User: What is the target, and where is the binder meant to sit on it?

Advisor: The target is a response regulator transcription factor from Mucilaginibacter, or possibly one domain of it. The modelled site is a largely hydrophobic patch of helices and neighbouring loops, bordered by polar and charged residues.

User: The target sequence is: MGKHIVLIEDEADILDSTTLLLEHAGFRVSGFKAFTTLEEIVALQPDCFLLDENLPGISGHIMCILFKSKPPTKDIPVVLISANPAIKQMAAIGEADAYVGKPFEIRELIDVLTRVMV

The starting binder is this 121-residue nanobody: DVQLVESGGGLVQAGGSLRLSCAASGFTISDSYLLWGRQAPGKGREWVSFIYVSTGKNAYASSVKGRFTISRDNAKNTLYLQMNNLKPEDTALYYCAKVGDVDFRESSFSWGQGTQVTVSS

Backbone model:
Amino acid sequence: MGKHIVLIEDEADILDSTTLLLEHAGFRVSGFKAFTTLEEIVALQPDCFLLDENLPGISGHIMCILFKSKPPTKDIPVVLISANPAIKQMAAIGEADAYVGKPFEIRELIDVLTRVMV
Amino acid sequence: DVQLVESGGGLVQAGGSLRLSCAASGFTISDSYLLWGRQAPGKGREWVSFIYVSTGKNAYASSVKGRFTISRDNAKNTLYLQMNNLKPEDTALYYCAKVGDVDFRESSFSWGQGTQVTVSS
């Protein structure tokens, strides 16, 4: 694989476990508990954003709107993760490339990530 | 120089309506990402509604979807929140914020001081 995932998830246990599972699957992962500056995000050269919907400050699907509006990030795929049953509607509002419901099997997440990063 | 001043809060019975205004100065809202947030006593801040003003693309927290409507008037440099069918759990200090163009940390947002909304049962 070798693709670089920027993962944003404020729950440390989920952040750590998802990072390890994706790294085992061959992805590079940069994990954060909260959003940062555009400059720092661009410097990471992400191939995909993997965003939890429930984040401090701004929710994942709103952050997707911002990423899709900025030239350095507008073409980078965004996948949303959420336990919220309205995740399909939230992903549509944010124009996210895909979504994954919580709880998820790691194979489901890997398949989604592989599909959006073609 | 960036200032946001909220108004329109008050006391209202459950089922009632209020319209909040957020007057902006020191910047032009037409290119901005703006939000309404609220904070109930003893709780953290939560976002309520969002708008990317240049496209009109907007979003709502699930707790207010279908009841609240975000809008703006670019000529008046003002953001609005129409709140219908208010519930006691909507009681909070409501504030607007300008989201940073390049700094997405919550601590870097420009926040108004807020307007109190109190919904009696």
């Amino acid at each position: 694989m070798g693709k670089h995932i920027v993962l944003i998830e404020d729950e440390a246990d989920i952040l750590d476990s998802t990072t390890l599972l994706l790294e085992h699957a061959g992805f590079r992962v940069s994990g954060f508990k909260a959003f940062t500056t555009l400059e720092e995000i661009v410097a990471l050269q992400p191939d995909c954003f993997l965003l939890d919907e429930n984040l401090p400050g701004i929710s994942g699907h709103i952050m997707c709107i911002l990423f899709k509006s900025k030239p350095p990030t507008k073409d980078i795929p965004v996948v949303l993760i959420s336990a919220n049953p309205a995740i399909k509607q939230m992903a549509a509002i944010g124009e996210a490339d895909a979504y994954v419901g919580k709880p998820f099997e790691i194979r489901e997440l890997i398949d989604v990530l592989t599909r959006v990063m073609v | 120089d960036v200032q946001l001043v909220e108004s329109g809060g008050g006391l209202v019975q459950a089922g009632g309506s209020l319209r909040l205004s957020c007057a902006a100065s020191g910047f032009t809202i037409s290119d901005s990402y703006l939000l309404w947030g609220r904070q109930a006593p003893g709780k953290g801040r939560e976002w309520v509604s969002f708008i990317y003003v240049s496209t009109g693309k907007n979003a709502y927290a699930s707790s207010v979807k279908g009841r609240f409507t975000i809008s703006r008037d670019n000529a008046k440099n003002t953001l609005y929140l129409q709140m219908n069918n208010l519930k006691p759990e909507d009681t909070a200090l409501y504030y607007c914020a300008k989201v940073g163009d390049v700094d997405f940390r919550e601590s870097s947002f420009s926040w108004g001081q807020g307007t109190q909304v109190t919904v009696s049962s």

How do they fit together?

Advisor: Each effect rests on a model's assessment of the interface, so structures and outcomes alike are computed, not measured. Numbering runs sequentially along each chain, with no antibody scheme.

The binder's Y33 in CDR1, W47 in the framework, and F50, Y52 and K57 in CDR2 meet the target helix carrying I62, I65, L66 and S69. CDR3 reaches the target's T36 to L38, G57, I58 and K70, among others. The starting sequence is the working design, and a mutation carries forward only if it improves the prediction.

User: Predict the direction in which F50Y shifts affinity for the target.

Advisor: Neither direction; affinity is likely about unchanged, so the working design keeps F50. That CDR2 ring lies against the target's I62, I65 and L66, and tyrosine retains the first two. Elsewhere, binder A59 and W111 pick up target I93 and G57, while binder Y33, Y52 and K57 lose their packing against target K70, S69 and I65, respectively. The gains and losses may roughly cancel.

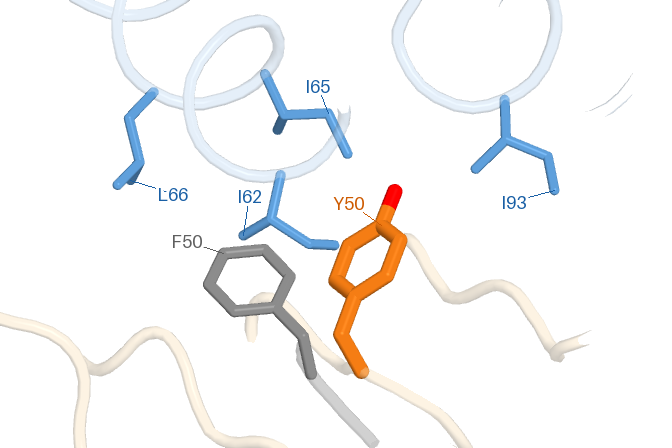
F50Y, with the old side chain gray, the new one orange, and target residues I62, I65, L66 and I93 blue. Here and below, any dashes link polar atoms that lie close in one sampled model; some don't hold up in repeat predictions, and the text doesn't count them.

User: Predict the consequence of K57N for target engagement.

Advisor: Probably weaker engagement. In CDR2, K57 rests on the target's I65 and forms a salt bridge with its E95. With asparagine, the binder cannot be placed reliably. A short, neutral side chain presumably lacks both the reach and the charge to pair with that glutamate.

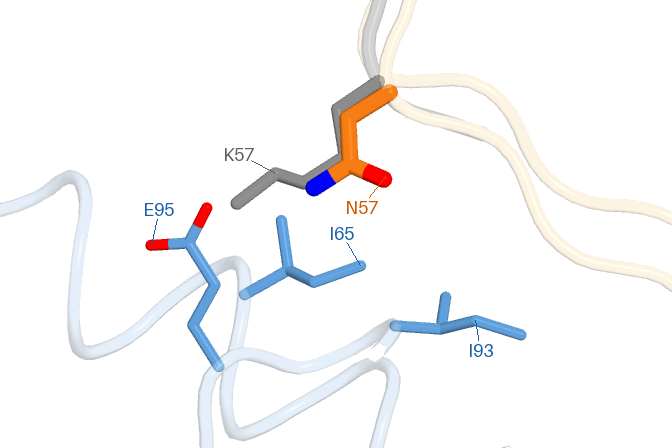
K57N beside the target's I65, I93 and E95.

User: Tell me if Y33R compromises binding.

Advisor: Yes, predicted binding is compromised. The CDR1 tyrosine lies across the target's L66, S69 and K70 and hydrogen-bonds to that serine. The variant gives no dependable complex, so the reason is an inference: arginine removes a flat ring from the leucine and brings positive charge close to a lysine.

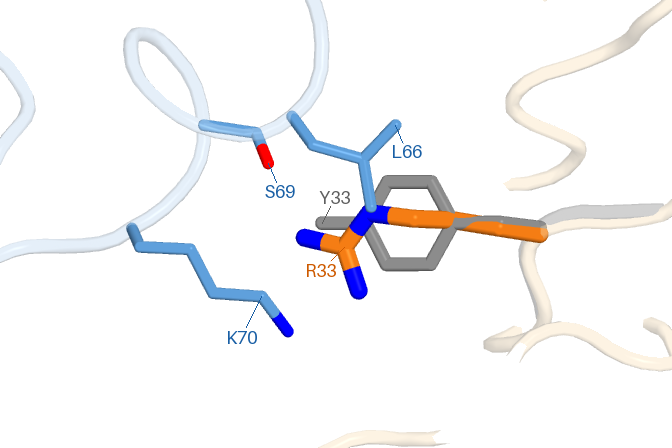
Y33R laid onto the earlier design's pose, with target L66, S69 and K70.

User: Would leaving K57F off the panel mean missing a better binder?

Advisor: No, binding is expected to decline, and the variant's position on the target is uncertain. Phenylalanine could in principle cover the target's I65, as the lysine does, but it cannot form the salt bridge with target E95. Since a polar and a hydrophobic replacement both fall short, the positive charge looks like the useful feature.

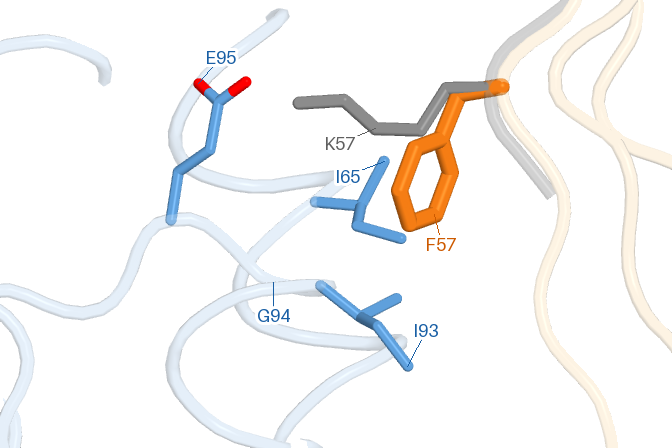
K57F superimposed on the earlier design's pose, near target I65, I93, G94 and E95.

User: Does R105I do anything to binding at all?

Advisor: Yes, it is predicted to weaken it. R105, in CDR3, leans on the target's T36, and with isoleucine no clear binding arrangement emerges. That modest contact hardly explains the loss. A branched hydrocarbon may suit this polar edge less well than a long, flexible, charged side chain.

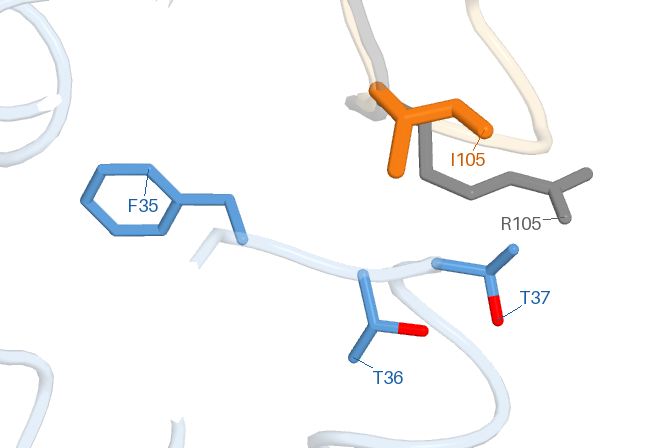
R105I placed on the earlier design's pose, beside target F35, T36 and T37.

User: Which way does R105S shift affinity?

Advisor: Downward; affinity likely drops. The model cannot settle on a placement, so the new contacts are unknown. Serine is polar but probably too short to lie along the target's T36 as arginine does, which suggests that polarity alone is not enough here.

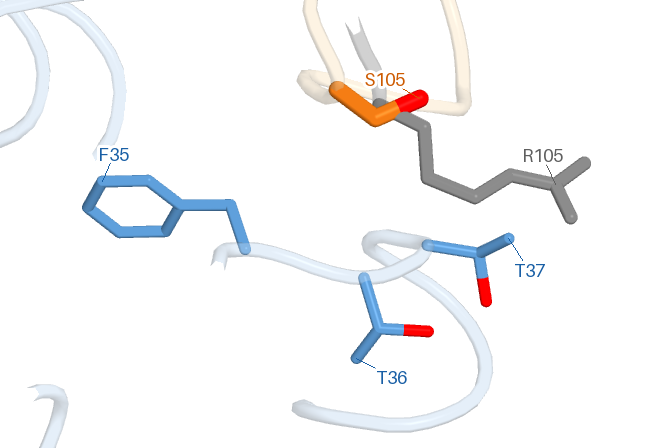
R105S with the target's F35, T36 and T37.

User: What does F104Y mean for target engagement?

Advisor: Probably weaker engagement. In CDR3, F104 nestles among the target's T36, T37, L38, I41, M63, F67 and K70, and its backbone hydrogen-bonds to that of T36. The tyrosine variant has no trustworthy bound structure. A hydroxyl at the ring's tip may have to shed water without finding a partner in this mostly nonpolar pocket.

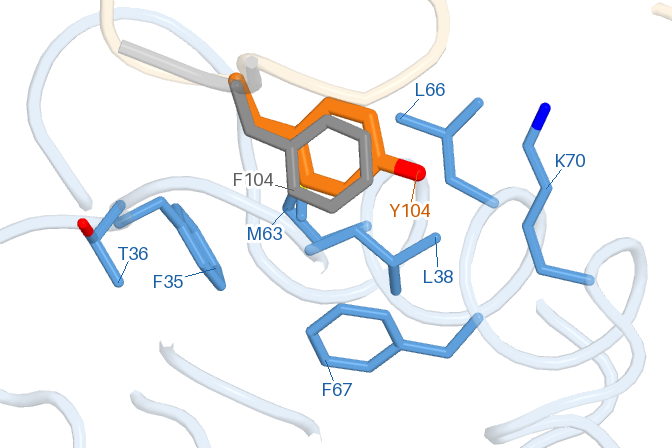
F104Y among target residues including L38, M63, F67 and K70.

User: Tell me if F104P compromises binding.

Advisor: Yes, it is expected to, and the binder's placement becomes unreliable. Proline offers little to fill the space that phenylalanine occupies between the target's L38, M63 and F67. It also restricts the backbone and lacks an amide hydrogen, either of which could disturb the pairing with target T36.

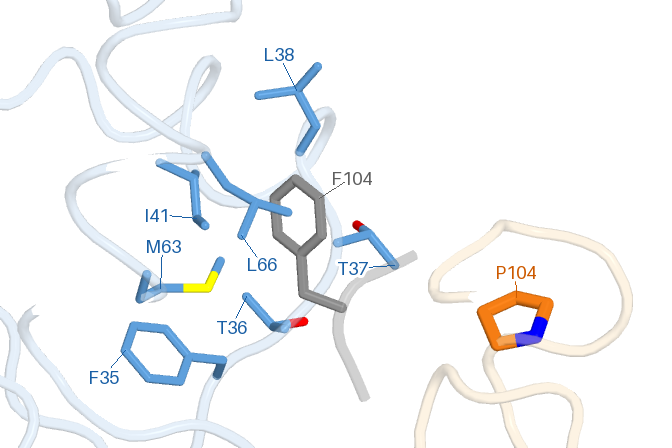
F104P laid onto the earlier design's pose, with target residues including T36, L38, I41 and M63.

User: Would leaving F104W off the panel mean missing a better binder?

Advisor: Yes, keep it; it is predicted to bind far better and becomes the working design. Tryptophan retains the target's L38, F67 and K70 and adds F35 and L66. It gives up packing against target T36, T37, I41 and M63, along with the backbone bond to T36, and binder V99 slips off target I58. The broad indole plausibly covers the hydrophobic pocket better without pushing a hydroxyl into it.

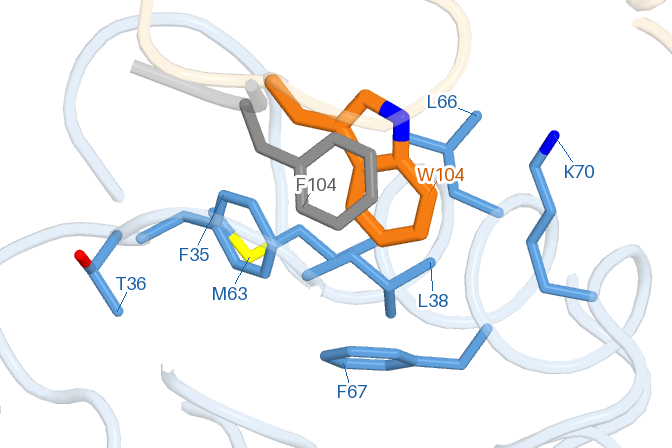
F104W amid target residues including F35, L38, L66, F67 and K70.

User: With W104 in place, does D101Y do anything to binding?

Advisor: Yes, it greatly weakens predicted binding. D101, in CDR3, makes a hydrogen bond through its backbone to the target's K70, while the variant cannot be positioned with confidence. A backbone bond does not itself require aspartate, so the contacts leave this partly unexplained. The small acidic side chain may support the loop's shape or complement the nearby lysine.

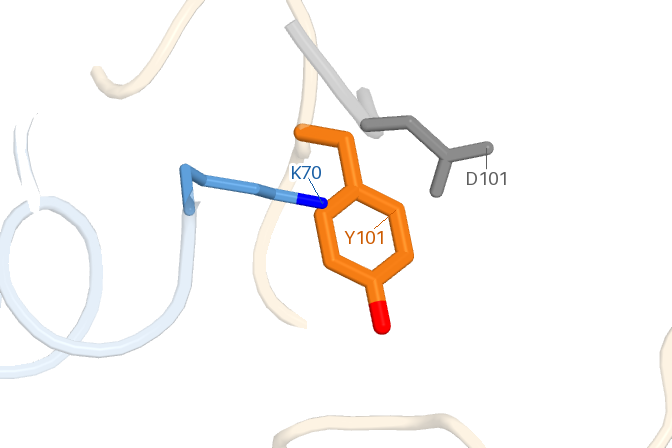
D101Y next to the target's K70.

User: Predict the direction in which E106T shifts affinity.

Advisor: Downward; affinity likely drops sharply. E106, also in CDR3, sits against G57 in a target loop, and threonine leaves the bound arrangement unresolved. So light a contact does not account for so large an effect. Losing the charge or adding a branch near the backbone might alter how CDR3 folds.

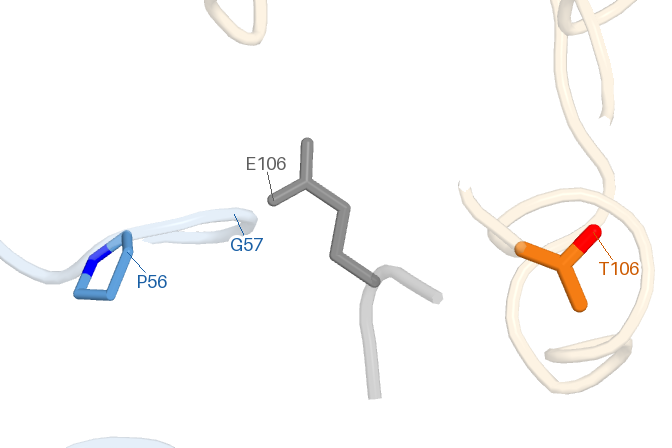
E106T overlaid on the earlier design's pose, beside target P56 and G57.

User: Predict the consequence of F50S for target engagement.

Advisor: Probably much weaker engagement. Where phenylalanine covers the target's I62, I65 and L66, serine only grazes I62. Binder Y52 picks up target I65 and binder W104 gains a backbone bond to target T36, but binder Y33 loses target K70. Given that tyrosine is tolerated at position 50, the likely problem is the missing ring, which leaves the helix's hydrophobic face poorly covered.

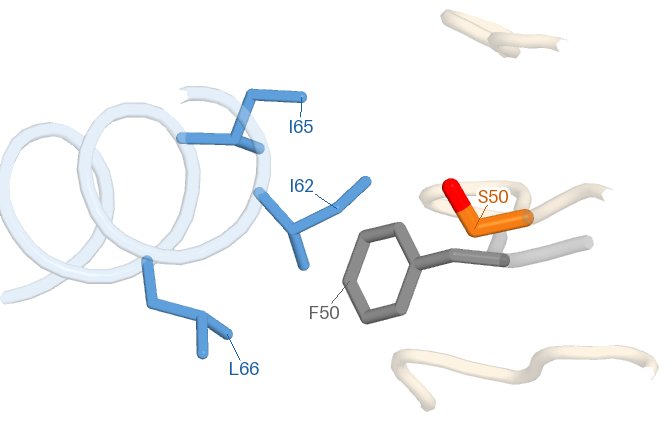
F50S facing the target's I62, I65 and L66.

User: Does D103L compromise binding?

Advisor: Yes, severely, according to the prediction. In the working design this CDR3 aspartate just brushes the target's T37, and the leucine variant yields no reliable complex. The contacts offer little explanation. Aspartate may help shape the stretch of loop that presents the binder's W104 to its pocket.

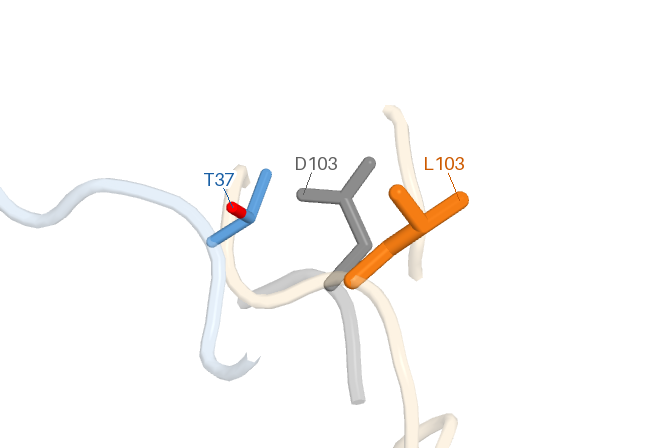
D103L beside the target's T37.

User: Would dropping V99I from the panel mean missing a better binder?

Advisor: Yes, it is expected to bind better, and it joins F104W in the working design. At the start of CDR3, valine at this point has no consistent contact with the target, whereas isoleucine just reaches the target's I58 and L66. The binder's framework W47 also gains a hydrogen bond to target S59. The extra carbon probably helps close a hydrophobic gap while preserving valine's branching.

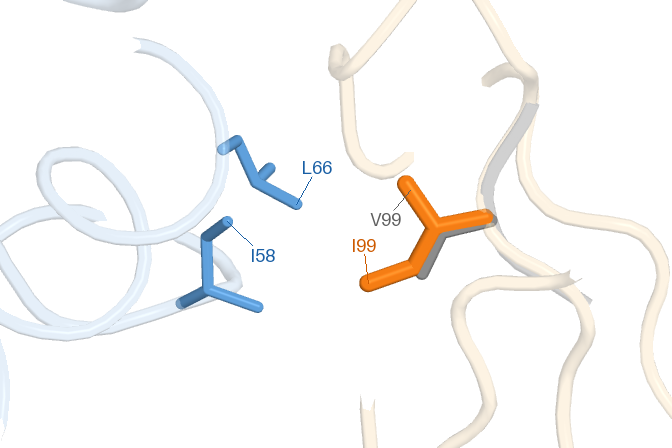
V99I near the target's I58 and L66.

User: Does D103E do anything to binding at all?

Advisor: Yes, modelled binding is far weaker. Aspartate skims the target's T36 and T37, and glutamate only T37. Binder D101 gains a salt bridge to target K70, and binder W104 trades target F35 for I41 and a backbone bond to T36, but binder W47 loses its bond to target S59. These mixed changes do not clearly explain the drop. Since glutamate keeps the charge and leucine roughly keeps the size, the position seems to need both together.

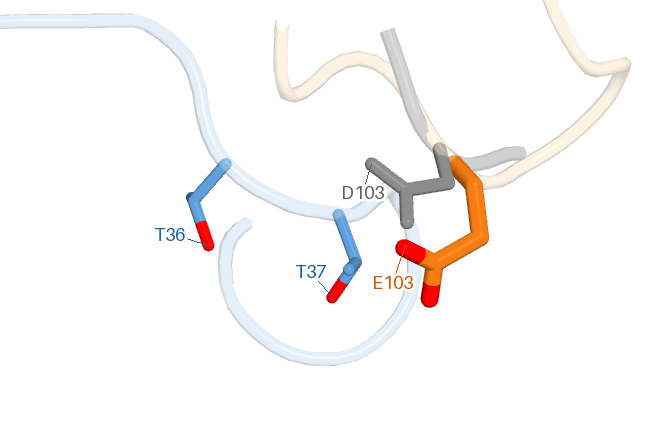
D103E alongside target T36 and T37.

User: Which way does F109Y shift affinity?

Advisor: Upward; affinity likely rises, and the working design now carries V99I/F104W/F109Y. This CDR3 ring actually touches the target's I58 more lightly as tyrosine. However, binder I99 now settles against I58, and binder W104 gains target M63 and the backbone bond to T36 while releasing F35. The benefit may therefore be indirect, through better seating of CDR3, as the hydroxyl has no evident partner on the target.

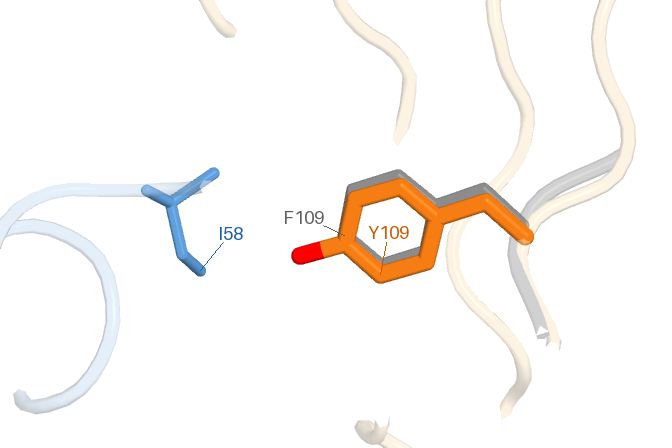
F109Y next to the target's I58.

User: On this working design, what does R105S mean for target engagement?

Advisor: Probably much weaker engagement. Arginine rests against the target's T36, whereas serine makes only glancing contact with F35 and T36. Next door, binder W104 regains target F35 but loses M63 and the backbone bond to T36. The direction matches that seen in the starting design, and the contacts suggest that arginine helps hold its neighbour in place.

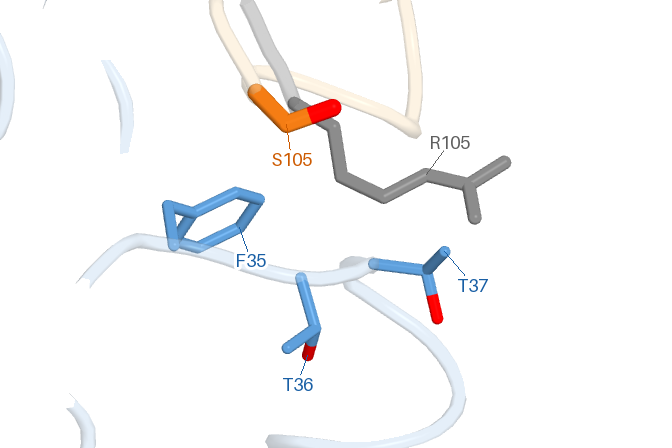
R105S near target residues F35, T36 and T37.

User: Tell me if Y52D compromises binding.

Advisor: Yes, predicted binding suffers. The CDR2 tyrosine lies against the target's S69, which aspartate scarcely reaches, and binder W104 loses its backbone bond to target T36. A short, charged side chain probably covers this edge of the helix less well than a ring.

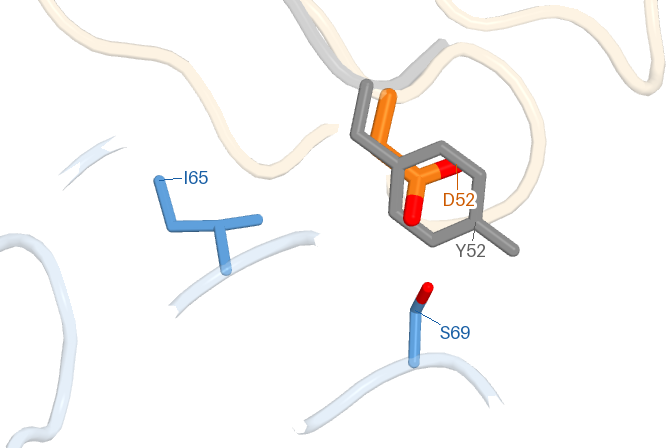
Y52D with the target's I65 and S69.

User: Which design comes out best overall?

Advisor: The V99I/F104W/F109Y variant, which is predicted to bind far better than the start and has a confidently modelled interface. F104W is the largest single step.

Its sequence is: DVQLVESGGGLVQAGGSLRLSCAASGFTISDSYLLWGRQAPGKGREWVSFIYVSTGKNAYASSVKGRFTISRDNAKNTLYLQMNNLKPEDTALYYCAKIGDVDWRESSYSWGQGTQVTVSS

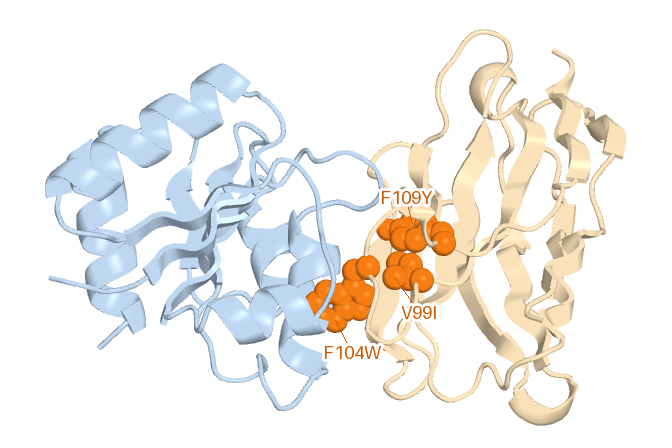
The whole final complex, with the target pale blue, the binder pale orange and the side chains changed by V99I/F104W/F109Y as orange spheres.

User: What does this target want from a binder?

Advisor: The predictions favor broad aromatic cover of its hydrophobic patch. That means tryptophan at binder position 104, among the target's L38, M63, L66, F67 and K70, and phenylalanine or tyrosine at binder position 50, over target I62 and I65. The binder's Y33, W47 and Y52 extend that cover, with Y33 and W47 hydrogen-bonding to target S69 and S59. Near target I58, isoleucine is preferred at binder position 99 and tyrosine at 109.

Around this core, they favor the binder's K57 opposite target E95, and a CDR3 whose backbone at V102 and W104 pairs with target L38 and T36. The binder's D101, D103, R105 and E106 are best kept despite their modest contacts, since every replacement tried lowers predicted binding, even glutamate at 103. The other changes to avoid are tyrosine or proline at 104, a neutral side chain at 57, and trading the rings at 33, 50 or 52 for small polar or charged groups.